# Minibinder mutations against a bacterial EndoU nuclease domain

The target was a bacterial EndoU nuclease domain-containing protein from Pseudomonadota.

Target sequence: MWRLKHFFTVATSTDLGLSASNQKYVDILSPEAKQHILFGDSPTSGGHLYPGNPGETAYPKDWSADKVVHEIGDIATPPDTKWFAQTGTGGMYTAKGDPAKWVAYEVRDGVHIRVVYQPATGKIVTAFPDNKPVPPASKPIKK

Starting binder: QPLTAGERAELDRLERRVRRLLARMAREQYQEMLRDPGATDADLDAFLREFNRVMRAVARAFAQ

Co-folded model of the target and the binder:
């Protein structure tokens, strides 16, 4: 008990700062989305925290859970973030009436990140390292 | 005494296996907390901070 407590105390100072700063993302990034992004919903669905679930891309080894949350929130919250329609044609809903998904693509510390957002809920759905090229020359969604 | 290249590669593989196990355990614990009506968002954030502490301790233990 004493030995584990000592390790934990030394390891956490930087993460405390990020954890406190990440409170500004509580409205856009739910605990359920954090579960999916960081750990996954199952061994084969989500889970991008290094080393990643099998078949999933992974954030760098030196990115803590709080660093991952910070970068995703910092991509998604600026009013000038460029969003593109993943489903539908740029509205809040698809033609079938499902909530539309919008995507943003940004590079942070050399990591190409895709963020998936639902405007109808105001929530991030998922976000992961994506080695695919920057999206085709389609028009960003106008807010 | 420095590790050989082979020993370093072995430690890297072991670290990845340990981290995958810890991430699986964290997934199961976080899912339990999500189902618990008594768990608050603050409890979930505190769990992430504790998990980060554990992962940093693992990283330090395997660093050479």
């Amino acid at each position: 008990m004493w030995r584990l407590k000592h390790f934990f105390t030394v390891a956490t100072s930087t993460d405390l700062g990020l954890s406190a700063s990440n409170q500004k993302y509580v409205d856009i990034l739910s605990p359920e989305a954090k579960q999916h992004i960081l750990f996954g919903d199952s061994p084969t669905s989500g889970g991008h925290l290094y080393p990643g679930n099998p078949g999933e891309t992974a954030y760098p080894k030196d990115w803590s859970a709080d660093k991952v949350v910070h970068e995703i929130g910092d991509i998604a919250t600026p009013p000038d973030t460029k969003w593109f329609a993943q489903t539908g044609t740029g509205g809040m809903y698809t033609a079938k009436g499902d909530p539309a998904k919008w995507v943003a693509y940004e590079v942070r510390d050399g990591v190409h990140i895709r963020v998936v957002y639902q405007p109808a809920t105001g929530k991030i759905v998922t976000a992961f390292p994506d080695n695919k090229p920057v999206p085709p020359a389609s028009k960003p969604i106008k807010k | 005494q420095p590790l050989t290249a082979g020993e370093r590669a072995e430690l890297d593989r072991l670290e990845r296996r340990v981290r995958r196990l810890l991430a699986r355990m964290a997934r199961e614990q976080y899912q339990e907390m999500l189902r618990d009506p008594g768990a608050t968002d603050a409890d979930l954030d505190a769990f992430l901070r504790e998990f980060n502490r554990v992962m940093r301790a693992v990283a330090r233990a395997f660093a050479q």

All structures and outcomes described here were computed, and none was measured experimentally.

## A26->S + A57->M

Binder A26, in the first helix, packed on target F39, while A57, in the second, had no stable contact. Computed binding went down sharply from the starting design, which remained the running best. The mutant could not be placed reliably. Serine may suit the phenyl ring poorly, but neither mutation was isolated.

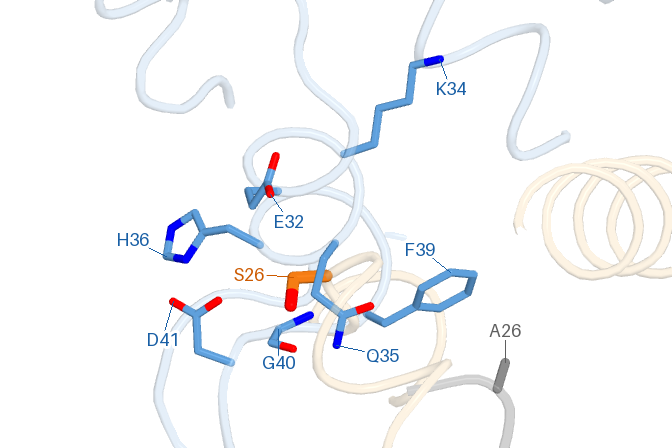
A26->S on the earlier pose near target Q35, F39 and G40, with the old side chain gray, the new one orange and target residues blue. These views use one predicted model apiece and draw its polar contacts as dashes; only those that persist from model to model count as bonds in the text.

## E15->W

Binder E15, in the first helix, formed a salt bridge with target K61. With tryptophan, predicted affinity was far lower. No dependable pose emerged, so the cause was uncertain, though the bulky indole may have been hard to accommodate.

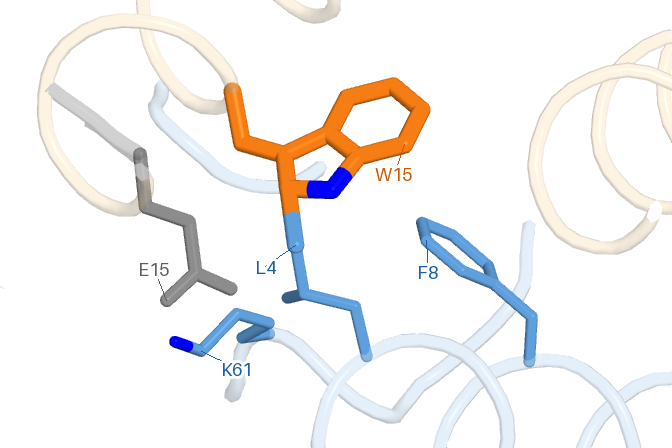
E15->W with target L4, F8 and K61.

## A57->P

Binder A57 made no lasting contact with the target. Proline left predicted affinity essentially unchanged and was not kept. It also stayed off the target, which may explain why a residue that usually disrupts helices was tolerated.

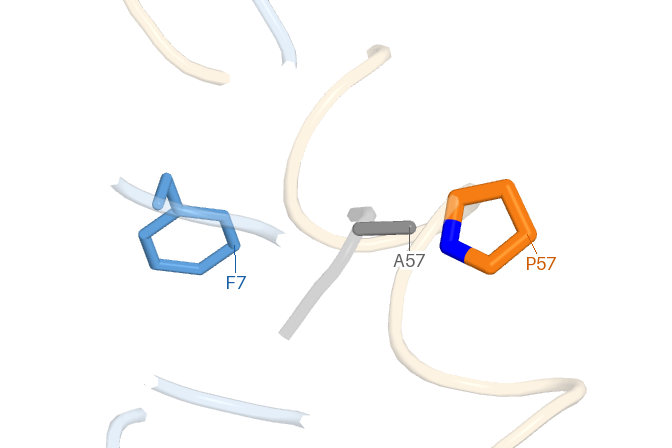
A57->P with target F7.

## E15->A + R27->K

Binder E15 paired with target K61, while R27 lay against target F39, G40, S42 and P43 and made a backbone hydrogen bond with Q35. The mutant was a much poorer predicted binder. It adopted a different pose, with A15 out of contact and K27 hydrogen-bonded to the target P54 backbone. Either mutation could have unsettled the original arrangement.

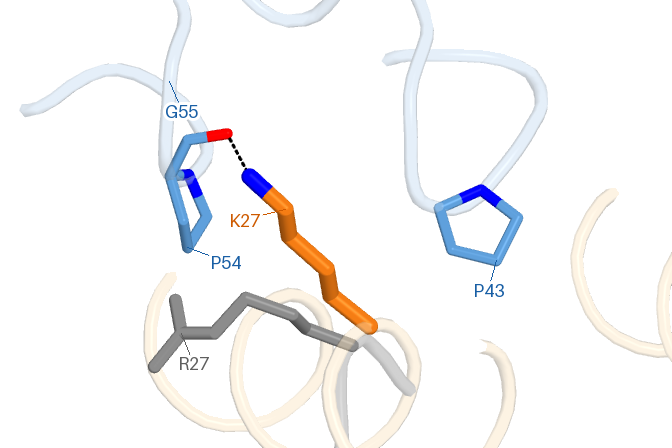
R27->K with target P43, P54 and G55, the old binder overlaid on the new pose.

## E15->Y

Tyrosine replaced binder E15, the salt-bridge partner of target K61. Predicted affinity increased, and this mutant became the running best. Y15 packed on target Y50, and binder R19 exchanged its packing on P51 and K61 for a hydrogen bond to the Y50 backbone. Aromatic packing apparently outweighed the lost charge pair, provided the side chain was smaller than tryptophan.

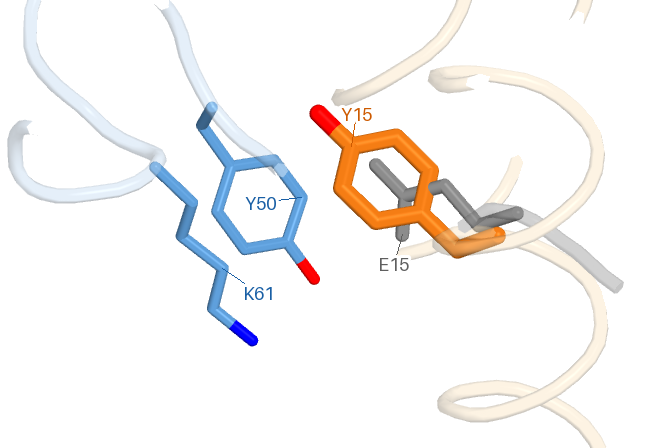
E15->Y with target Y50 and K61.

## Y30->W

Binder Y30, in the first helix, rested on target Q35 and F39. The mutation brought a predicted gain and was carried forward alongside Y15. W30 retained those partners, added packing on target P31 and K34, and hydrogen-bonded to the P31 backbone. The broader ring probably covered this target helix more fully, although binder R27 lost its hydrogen bond with Q35.

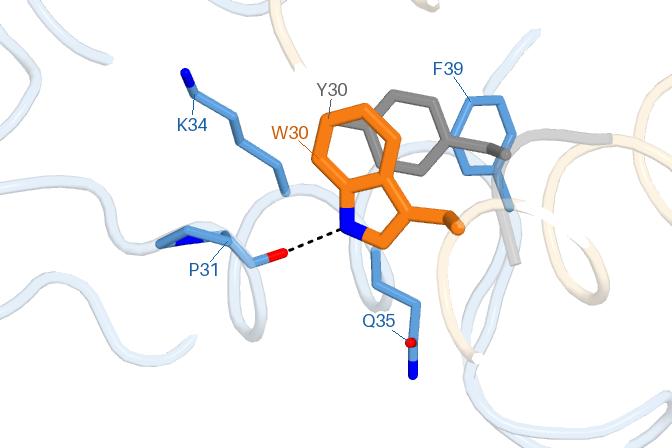
Y30->W with target P31, K34, Q35 and F39.

## R19->E

Binder R19 packed on target Y50 and P51 and hydrogen-bonded to the Y50 backbone. Reversing its charge caused a large predicted loss. E19 formed a salt bridge with target K61 and still touched Y50 and P51, but the pose shifted, and binder Y15 and R16 lost their packing on that loop. The new charge pair seemingly could not compensate.

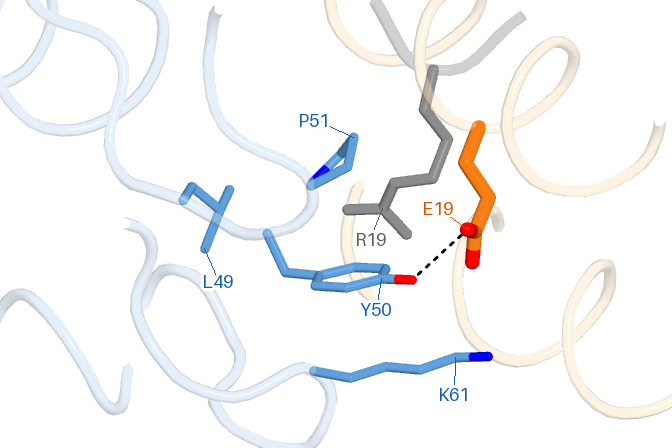
R19->E with target L49, Y50, P51 and K61.

## A23->L + W30->L

Binder A23 only grazed target F39, whereas W30 spanned P31, K34, Q35 and F39. Computed binding went down steeply, and the pose became indeterminate. Losing the indole's surface and hydrogen-bond donor was a plausible cause, but L23 could also have contributed.

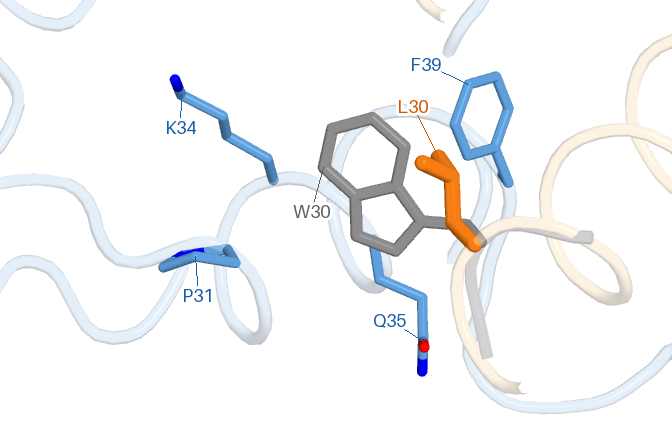
W30->L on the earlier pose with target P31, K34, Q35 and F39.

## D43->S + A59->E

Neither D43 nor A59, both in the binder's second helix, touched the target consistently. Predicted affinity stayed about level, and the pair was not retained. S43 remained out of contact and E59 merely brushed target F8, suggesting that both were peripheral.

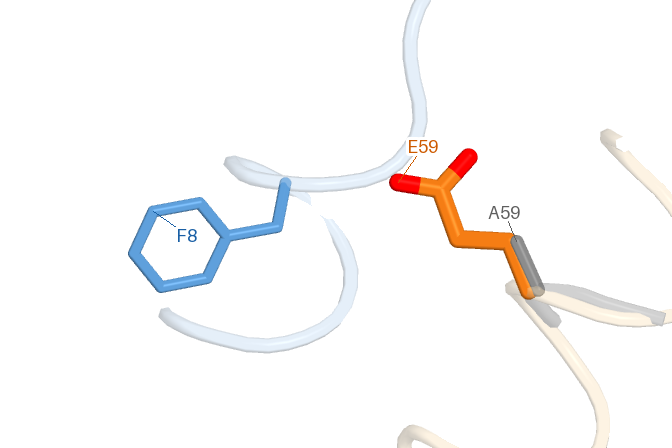
A59->E with target F8.

## R20->F + N52->K

Binder R20 packed on target P51 and hydrogen-bonded to the G52 backbone, while N52 hydrogen-bonded to target D66 and the A65 backbone. Predicted affinity decreased greatly, leaving no reliable pose. Phenylalanine lacks arginine's hydrogen-bond donors, and lysine may have been too long at position 52, but their effects could not be separated.

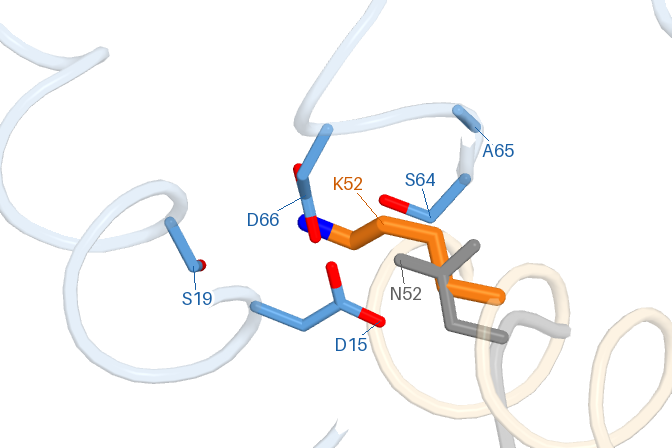
N52->K on the earlier pose near target S64, A65 and D66.

## Q64->L

Q64, the binder's last residue, had no persistent target partner. Computed binding hardly moved, and the running best stood. L64 made only glancing contact with target K61, probably burying too little surface to matter.

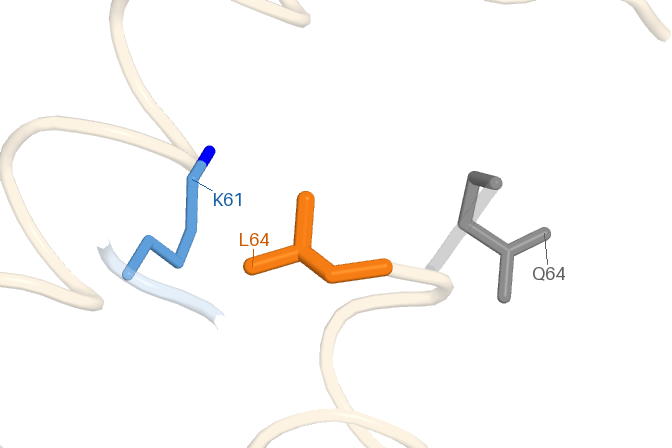
Q64->L with target K61, the old binder overlaid on the new pose.

## A59->M

Binder A59 had no regular contact with the target. Methionine made the design a far poorer predicted binder. The pose shifted, with M59 skimming target K61 and D62. These faint contacts did not explain the loss, especially as glutamate had been tolerated here alongside D43->S.

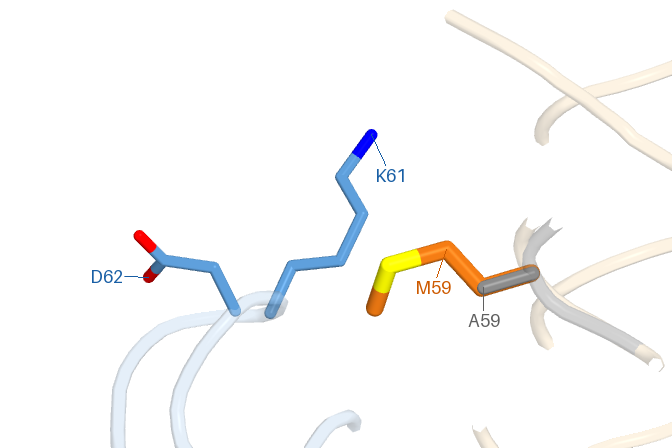
A59->M with target K61 and D62, the old binder overlaid on the new pose.

## A26->I

Binder A26 sat against the ring of target F39. Predicted affinity was much lower with isoleucine, and no pose could be assigned with confidence. A branched side chain probably crowded F39. Together with the earlier serine-containing mutant, this suggested a preference for a small, nonpolar residue.

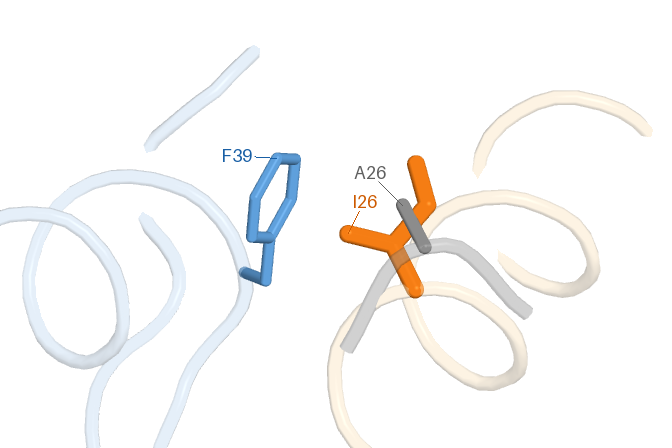
A26->I on the earlier pose with target F39.

## D45->E + F51->V

In the binder's second helix, D45 hydrogen-bonded to target Q23, and F51 packed on target F39 and L49. A large predicted loss followed. The binder docked differently, with E45 lacking a stable partner and V51 scarcely reaching F39. Valine may have underfilled the hydrophobic patch, though it was not tested alone.

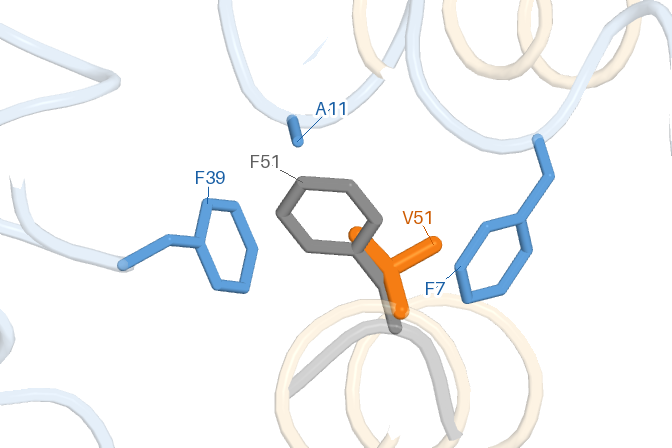
F51->V with target F7, A11 and F39, the old binder overlaid on the new pose.

## A23->I + N52->D

Binder A23 lightly touched target F39, and N52 hydrogen-bonded to target D66 and the A65 backbone. Computed binding went up, and both mutations entered the running best. In a shifted pose, I23 packed on target F39 and L49, while D52 packed on S64 and A65 and hydrogen-bonded to the A65 and D66 backbone. Binder L48 gained packing on target L38 and F39, although binder R56 lost its salt bridge with D15.

Isoleucine may have filled spare hydrophobic space, and aspartate is well suited to accepting hydrogen bonds from backbone amides at the start of a helix. Neither could be credited individually.

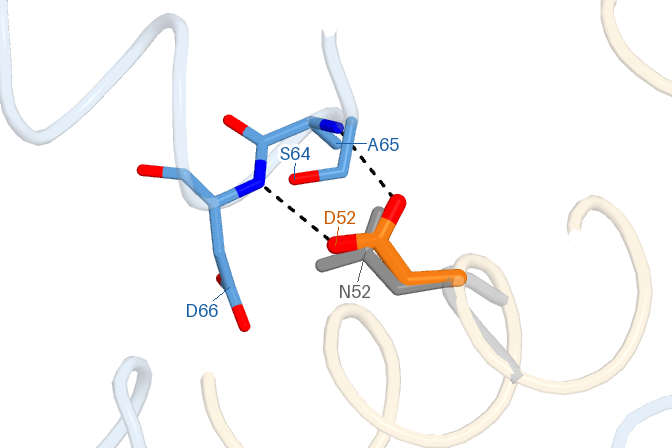
N52->D with target S64, A65 and D66, the old binder overlaid on the new pose.

## R27->N

Binder R27 lay along target F39, G40, D41 and S42. Predicted affinity decreased with asparagine, so arginine was kept. N27 still packed on F39 and hydrogen-bonded to target Q35 and the G40 backbone, but binder Q31 lost its bond to the target D41 backbone. The shorter side chain probably covered too little of this loop.

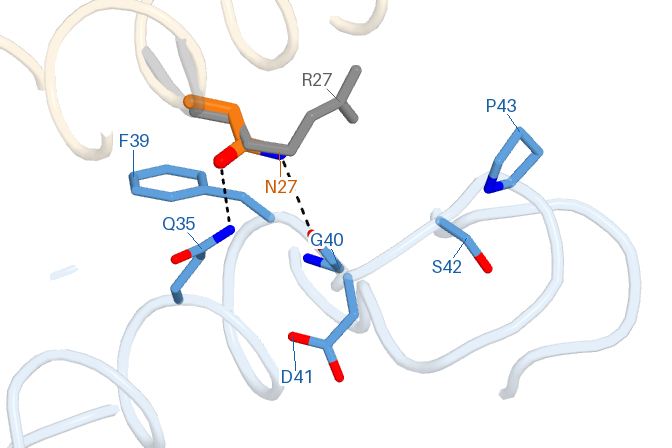
R27->N with target Q35 and F39 through P43.

## Y15->F

Binder Y15 packed on target Y50. Removing its hydroxyl left predicted affinity about the same, and tyrosine was retained. F15 also packed on Y50, implying that the ring supplied the useful contact.

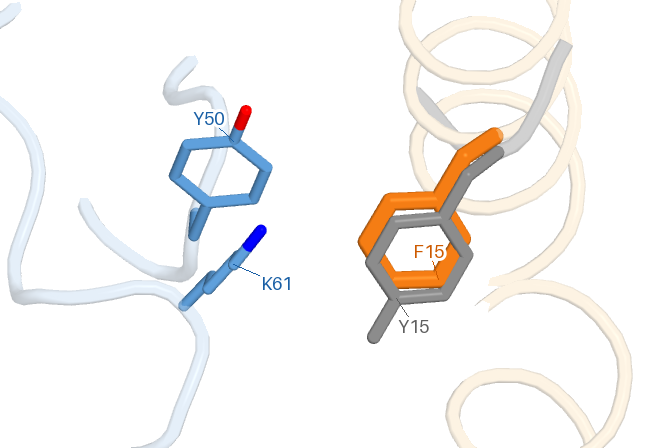
Y15->F with target Y50 and K61.

## Final design and target preferences

The best design carried E15->Y + A23->I + Y30->W + N52->D. Its predicted affinity was far higher than the starting binder's, and its interface was modelled with confidence.

Final binder: QPLTAGERAELDRLYRRVRRLLIRMAREQWQEMLRDPGATDADLDAFLREFDRVMRAVARAFAQ

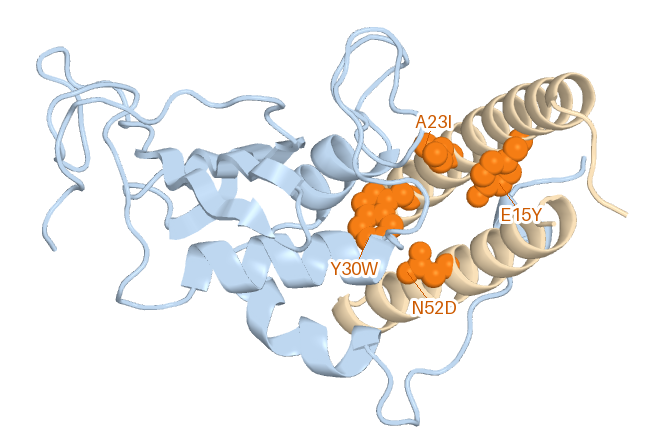
The final complex, with the target pale blue, the binder pale orange and the mutated side chains as orange spheres.

The predictions favored hydrophobic enclosure of target F39, with L38 and L49, by binder I23, A26, W30, L48 and F51. Position 26 appeared to need a small nonpolar residue, while position 30 benefited from tryptophan reaching target P31 and K34. At the target Y50 to G52 loop, the favored arrangement was tyrosine or phenylalanine at binder position 15, supported by arginines at 16, 19 and 20. Long R27 suited the target G40 to S42 loop, and the best design placed a short hydrogen-bond acceptor, D52, against the target A65 and D66 backbone.

The predictions disfavored tryptophan at binder position 15, glutamate at 19, isoleucine at 26, asparagine at 27 and, for unclear reasons, methionine at 59. Mutants with smaller side chains at 30 or 51, or with F20 and K52, also fared badly, although that evidence came only from paired mutations. Salt bridges to target K61 appeared less valuable than packing on Y50.